Nanobody variants against a TfoX N-terminal domain-containing protein

The target is a TfoX N-terminal domain-containing protein from Alphaproteobacteria.

Target sequence: MAYDEELTARLRAALEGLVGLVEKRMMGAVCFMVDGNMICGADRAKTGERRFLFRVGKDHQDEALARPGAKLMEMGGRTMSGFIFVDAEDCGDDALRSWVALALDFVGTLPPKTEAKR

Starting nanobody sequence: EVQLVESGGGLVQPGGSLRLSCAASGFTFSKYWMYWVRQAPGKGLEWVATISKGGRIIYYVDSVKGRFTISRDNAKKSLYLQMNSLRAEDTAVYYCARPLGFIIYLDGLELGLEYRGQGTLVTVSS

Backbone model:
């Protein structure tokens, strides 16, 4: 699945100014990272909906799920705690900035991941 | 109760450096994202830099990138701004600030800042 350029641009705009932001494209999706930790991304559901993914962490999960269009990420029938899909249709720019802030509040508590040495 | 006290301002020539400090009290400093904002003479507030509660998520307005460094020491309840390569356009009263609990819009007017100090004046002039 090819990554969505519009959703990628919206995420990039919401993350503008962040020190150490890395954008990665993988397996038909886009992922934004800091210090080797995923913050957010965009993809498309099997059913065709365009969506964002946010890593909000376990402690923010209940708050996140109360927001419009939020669903726990599921992989192979398993829920992925702390990872939230948001339908792009339900996510205007103000909401997007709020989602990014929630994810950054969590991700900023994680230790840096070691990247492969160059 | 909540108090933020800035210091370290002064008169400096273009190209010079200053280090601003902010002493925080009356709240759990380590639980809040913190900001530097500034107000140039006759202008509104401008957002300058943002730092997360653990110190690892950092944002700057484009005009100061590469010249200013925000940092914090949670044990000392202190926020810092190292300002290098200062320019006349950096002349302003600088404030440290705590948000209303919302995190980050890069437009300074959207920060929803609840608390800020009295400020410290930075003058960059020949």
């Amino acid at each position: 699945m090819a990554y969505d350029e519009e959703l990628t641009a919206r995420l990039r705009a919401a993350l503008e100014g962040l020190v150490g932001l890395v954008e990665k494209r993988m397996m038909g999706a886009v992922c934004f990272m800091v210090d080797g930790n995923m913050i957010c991304g965009a993809d498309r559901a099997k059913t065709g909906e365009r969506r964002f993914l946010f890593r909000v962490g376990k402690d923010h999960q209940d708050e996140a799920l109360a927001r419009p269009g939020a669903k726990l990420m599921e992989m192979g029938g398993r829920t992925m705690s702390g990872f939230i899909f948001v339908d792009a249709e339900d996510c205007g720019d103000d909401a997007l900035r709020s989602w990014v802030a929630l994810a950054l509040d969590f991700v900023g508590t994680l230790p840096p991941k070691t990247e492969a040495k160059r | 109760e909540v108090q933020l006290v800035e210091s370290g301002g002064g008169l400096v020539q273009p190209g010079g450096s200053l280090r601003l400090s902010c002493a925080a009290s009356g709240f759990t400093f380590s639980k809040y994202w913190m900001y530097w904002v500034r107000q140039a003479p006759g202008k509104g507030l401008e957002w300058v830099a943002t730092i997360s509660k653990g110190g690892r998520i950092i944002y700057y307005v484009d005009s100061v990138k590469g010249r200013f460094t925000i940092s914090r020491d949670n044990a000392k309840k202190s926020l810092y701004l190292q300002m290098n390569s200062l320019r006349a356009e950096d002349t302003a009263v600088y404030y440290c600030a705590r948000p209303l609990g919302f995190i980050i819009y890069l437009d300074g007017l959207e920060l929803g800042l609840e608390y800020r100090g009295q400020g410290t004046l930075v003058t960059v002039s020949s």

All structures and mutation effects described here come from computation, and none has been measured.

Problem: What happens when the nanobody takes W33->M in CDR1 and L106->N in CDR3?

Solution: The design is a far poorer predicted binder. In the parent sequence, W33 lies against target L104 and D105 and hydrogen-bonds to the latter, while binder L106 touches target E16. The variant cannot be placed reliably, so neither mutation can be singled out.

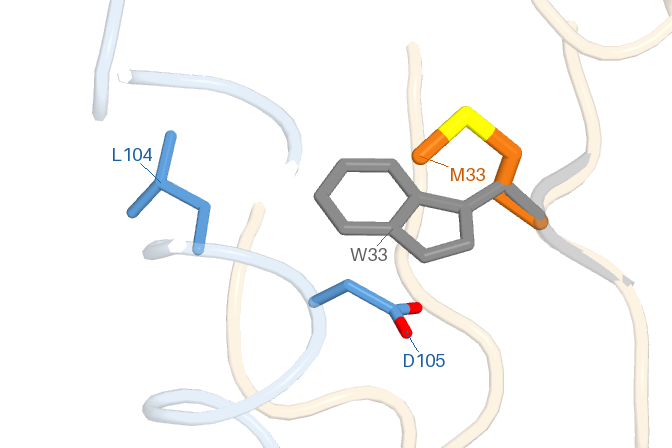
W33->M is overlaid on the parent pose near target L104 and D105, with the old side chain gray, the new one orange and the target blue. In every panel, a dashed line is a polar contact in that particular model; the text counts only contacts that most of the models share.

Problem: How does the binder fare with Y59->R in CDR2 and Y105->N in CDR3?

Solution: This pair is predicted to be severely damaging. Binder Y59 ordinarily rests on target E16, G17, L18 and L104, whereas Y105 has no steady partner. That casts suspicion on losing the ring at 59, though the variant yields no trustworthy pose to inspect.

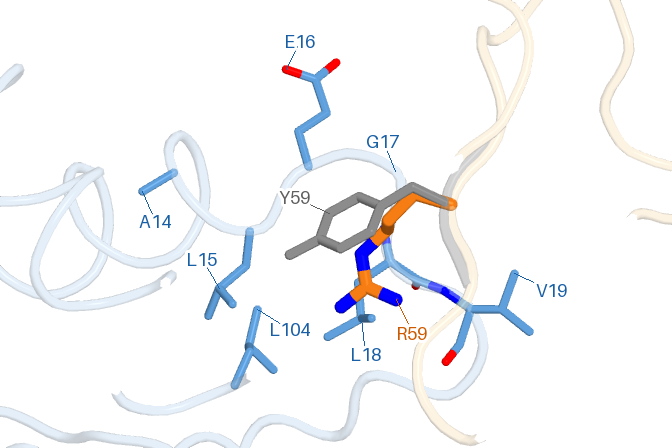
Y59->R is overlaid on the parent pose beside target A14 through V19 and L104.

Problem: What about Y59->F alone?

Solution: The result is a far better predicted binder and becomes the parent sequence. The ring keeps target G17, L18 and L104 and exchanges E16 for L15. Shedding the hydroxyl probably suits this leucine-rich patch, even though binder W33 loses its packing against target D105, and binder R56 against target P111.

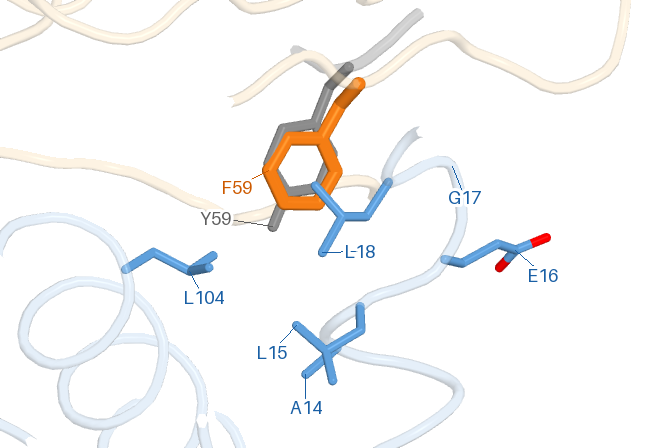
Y59->F is shown with target A14 through L18 and L104.

Problem: What does F102->K do in the binder's CDR3?

Solution: It is predicted to be advantageous and is carried forward. The phenylalanine only grazes target A101, and the lysine has no regular partner, so a polar residue may suit this apparently exposed spot. Elsewhere, binder W33, F59 and L106 gain packing with target D105, E16 and V100 respectively, while binder Y105 leaves target R97.

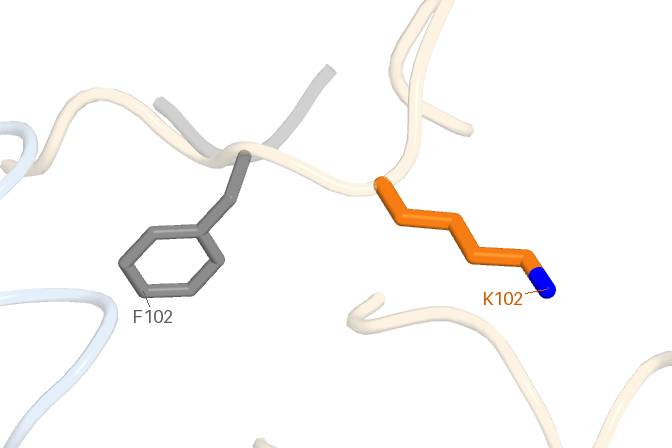
F102->K is shown with the old binder overlaid on the new pose and no target residue near enough to draw.

Problem: Suppose the binder combines W33->R with I57->F in CDR2. What follows?

Solution: A much poorer predicted binder results. In the parent sequence, W33 and I57 both lean on target L104, with W33 also engaging target D105. Arginine might seem a match for that aspartate, but no dependable pose emerges, and either mutation could be responsible.

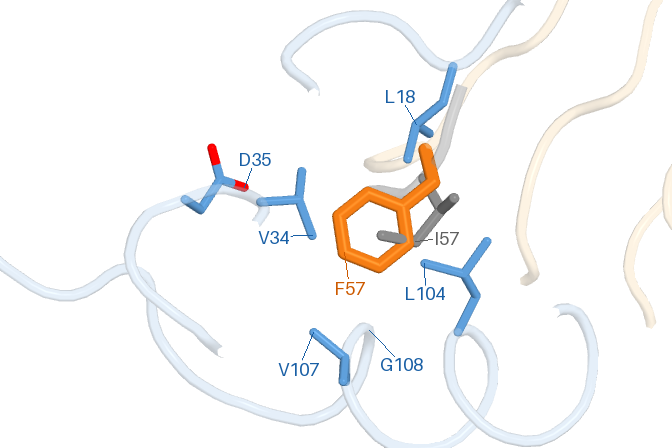
I57->F is shown among target L18, V34, D35, L104, V107 and G108.

Problem: How does trimming CDR2 with I58->V turn out?

Solution: The trim is predicted to be damaging. Valine preserves both the backbone hydrogen bond and the packing with target V19, although neighbouring binder F59 loses target E16. These contacts do little to explain the drop.

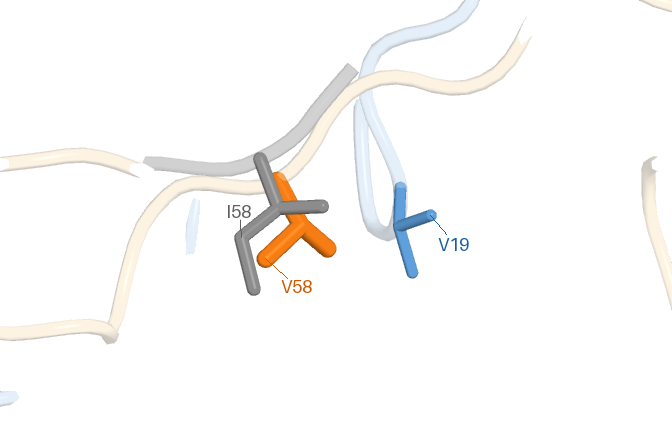
I58->V is shown beside target V19.

Problem: What comes of pairing G54->K in CDR2 with D107->G in CDR3?

Solution: Together they give a better predicted binder, and both enter the parent sequence. Binder K54 brushes target G108 and T109, where glycine had no lasting contact. Meanwhile, binder position 107 gives up a salt bridge to target R97. The contacts leave the gain unexplained, and neither mutation can claim it alone.

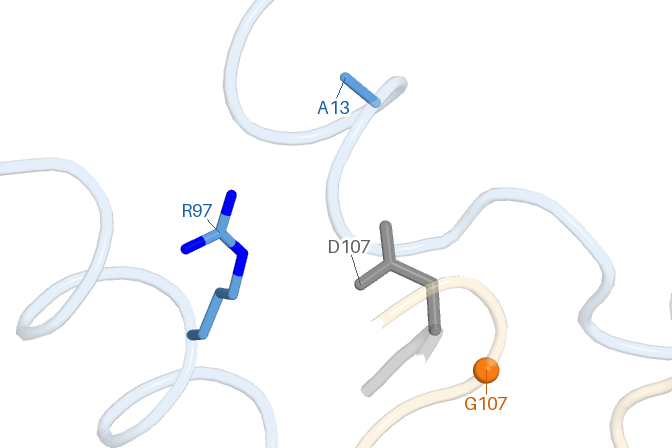
D107->G is shown with target A13 and R97.

Problem: Where does L106->F in CDR3 leave the binder?

Solution: It is predicted to be tolerated, with no clear gain, so the parent sequence keeps leucine. Both side chains sit against V100 and A101 on a target helix, suggesting that leucine already covers this small nonpolar surface adequately.

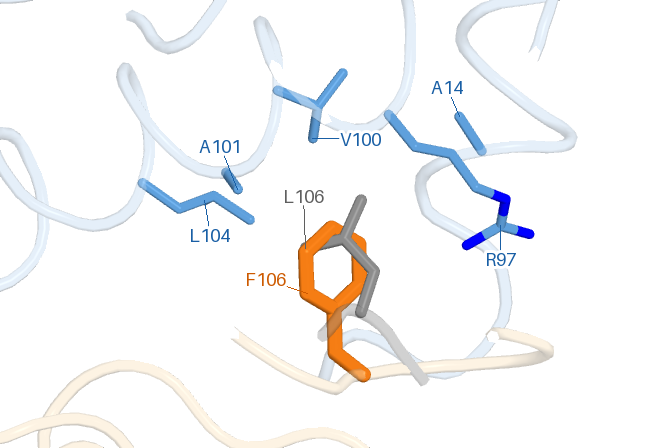
L106->F is shown near target A14, R97, V100, A101 and L104.

Problem: What is the effect of F59->R by itself in CDR2?

Solution: This design is a poorer predicted binder. Arginine stays against target E16, G17 and L18 and adds a hydrogen bond to the E16 backbone, but lacks the ring's contacts with target L15 and L104. The new bond apparently cannot repay the lost hydrophobic packing.

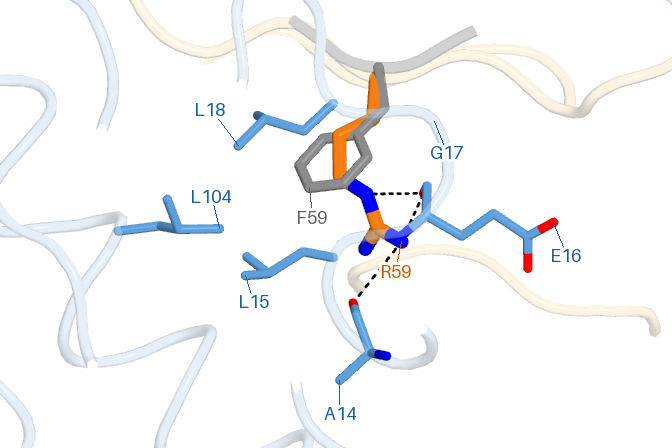
F59->R is shown with target A14 through L18 and L104.

Problem: How does the binder respond to W33->K in CDR1 plus I104->H in CDR3?

Solution: The combination is predicted to be highly damaging. K33 forms a salt bridge with target D105, but the tryptophan's packing disappears, as does binder K53's own bridge to that aspartate. Binder position 104 moves from target A101 and D105 to R97. Binder Y105 gains helix contacts while L106 loses them. The cost may lie in this wider rearrangement and cannot be assigned to one mutation.

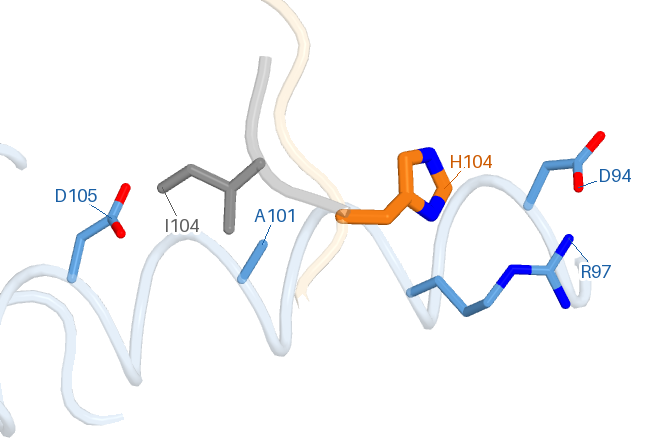
I104->H is shown with target D94, R97, A101 and D105.

Problem: And if the binder's only mutation is I104->P?

Solution: Predicted binding is about unchanged, and the parent sequence stays. Isoleucine rests on target A101 and D105, whereas proline merely skims A101. The isoleucine's packing therefore seems dispensable, unless proline compensates by stiffening the loop.

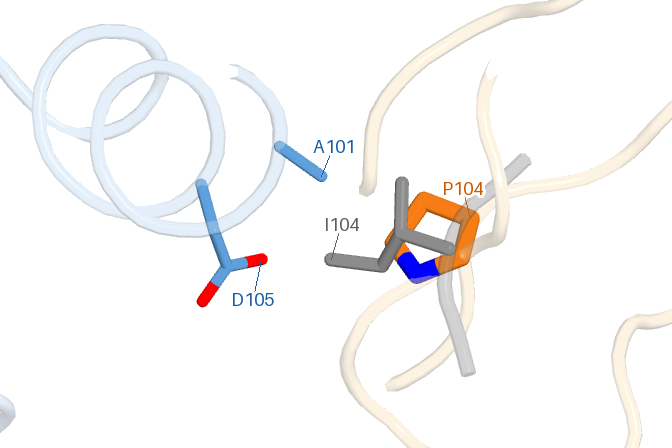
I104->P is shown beside target A101 and D105.

Problem: What does enlarging a CDR2 side chain with I57->W bring?

Solution: It makes a far poorer predicted binder. Isoleucine fits against target L104 and G108. Tryptophan also reaches target L18, V34 and V107 and hydrogen-bonds to the L104 backbone, but the pose shifts. Binder W33 loses its hold on target D105, and binder R56 its bond to target L110. The extra bulk seems to make local contacts at its neighbours' expense.

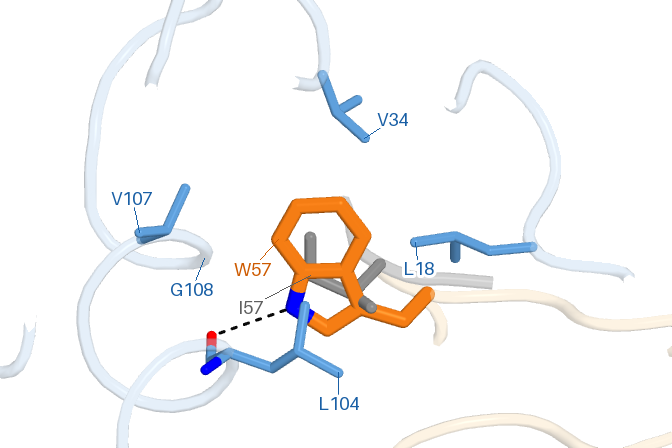
I57->W is shown among target L18, V34, L104, V107 and G108.

Problem: How do W33->L and I104->F work out together in the binder?

Solution: They are predicted to be very damaging. Neither new side chain holds a steady contact with the target helix that both old ones touch. Binder R56 also loses its bond to target L110, and binder L106 leaves target V100 and A101. Since position 104 tolerates proline, losing tryptophan is the likelier cause, though this design does not isolate it.

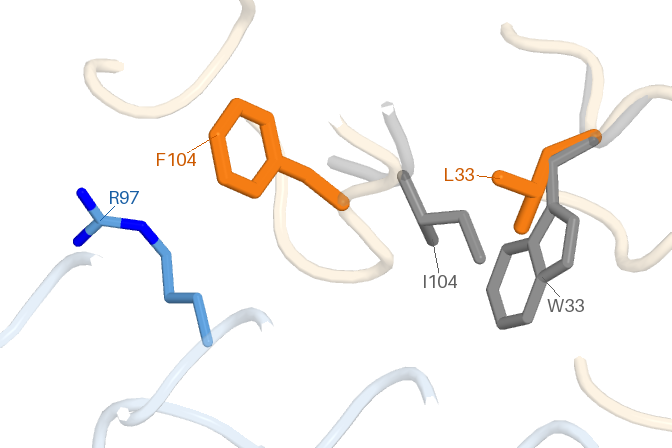
I104->F and W33->L are shown with target R97, the old binder overlaid on the new pose.

Problem: What happens with R56->G in CDR2?

Solution: The mutation yields a poorer predicted binder. Arginine hydrogen-bonds to the backbone of target L110, in the loop beyond the helix, while glycine makes only glancing contact with target D35 and G108. Losing that bond is a plausible cause, and added flexibility may contribute.

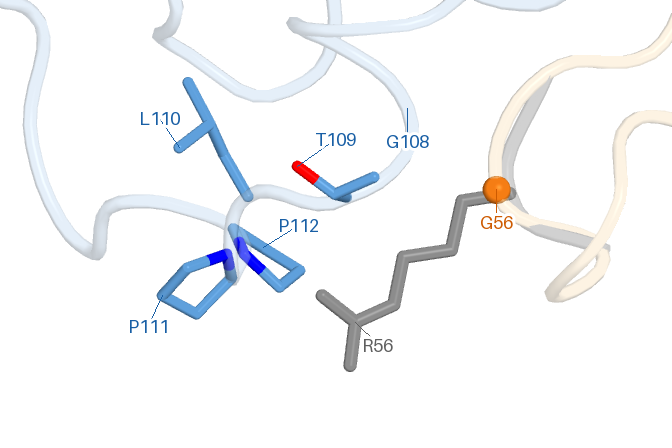
R56->G is shown beside target G108 through P112.

Problem: What if CDR2 carries both R56->S and F59->E?

Solution: The pair is predicted to be strongly damaging, and no credible pose is found. It removes both the arginine that bonds to target L110 and the ring that lies among the target's leucines. Glutamate might also be repelled by target E16, but that is conjecture.

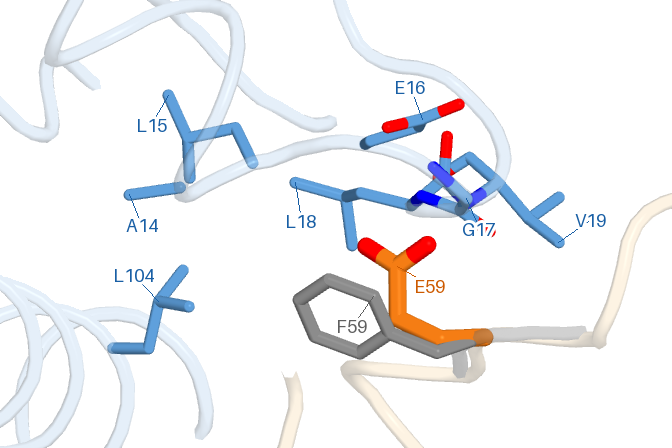
F59->E is overlaid on the parent pose near target A14 through V19 and L104.

Problem: How does the binder do with the CDR2 mutations K53->Y and I58->F?

Solution: It is a much poorer predicted binder. Y53 touches target D105 but cannot form lysine's salt bridge, while F58 retains the backbone bond and packing with target V19. Binder K54 settles against target T109, yet binder W33 and I104 lose packing with target D105, and binder I57 with target L104. A looser grip on the helix may explain the result, and either mutation could contribute.

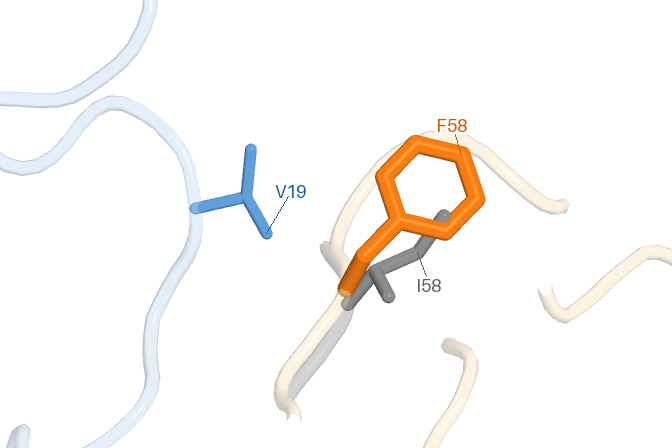
I58->F is shown next to target V19.

Problem: What does I58->K do on its own?

Solution: Lysine here is predicted to be damaging. The backbone hydrogen bond with target V19 survives, but the packing against it is lost. Since valine also falls short while keeping both, isoleucine's particular size and shape may matter as well as its hydrophobicity.

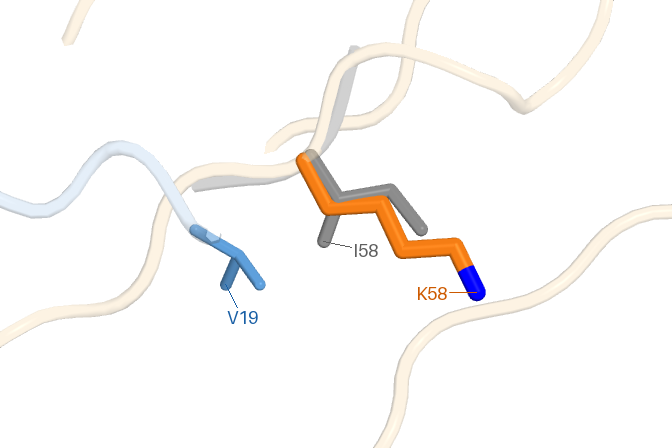
I58->K is shown with target V19.

The best design overall carries G54->K, Y59->F, F102->K and D107->G, and is a far better predicted binder than the starting nanobody, with a confidently modelled interface.

Final sequence: EVQLVESGGGLVQPGGSLRLSCAASGFTFSKYWMYWVRQAPGKGLEWVATISKKGRIIFYVDSVKGRFTISRDNAKKSLYLQMNSLRAEDTAVYYCARPLGKIIYLGGLELGLEYRGQGTLVTVSS

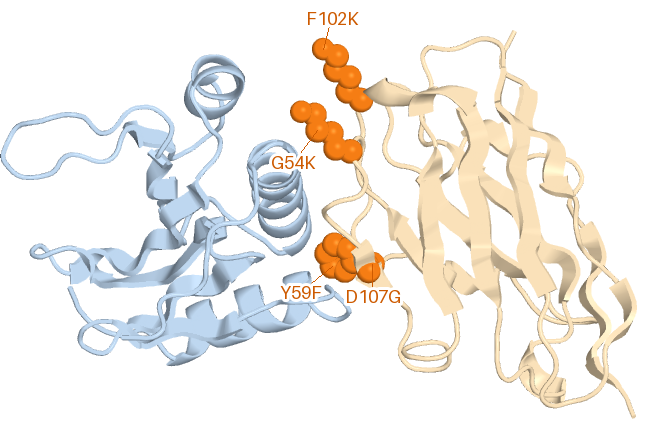
The whole final complex is shown with the target pale blue, the binder pale orange and the side chains that differ from the start as orange spheres.

The predictions favor a binder that holds both the target helix around L104 and the target loop around G17. Between them, binder position 59 does best with phenylalanine, ahead of tyrosine or arginine. Along the loop, binder I58 and Y60 make backbone hydrogen bonds to target V19 and G17, with isoleucine preferred at 58. On the helix, the favored arrangement has binder W33 and K53 engaging target D105 and a compact hydrophobic I57 against target L104 and G108, while binder R56 reaches the backbone of target L110.

CDR3 appears more forgiving, accepting lysine at 102, isoleucine or proline at 104, and leucine or phenylalanine at 106. Binder K54 and G107 are supported only as a pair. The predictions discourage bulk at binder position 57, charge at 58 or 59, and removal of the side chain at 56. Every design that replaces W33 or K53 also fares much worse, though always alongside another mutation.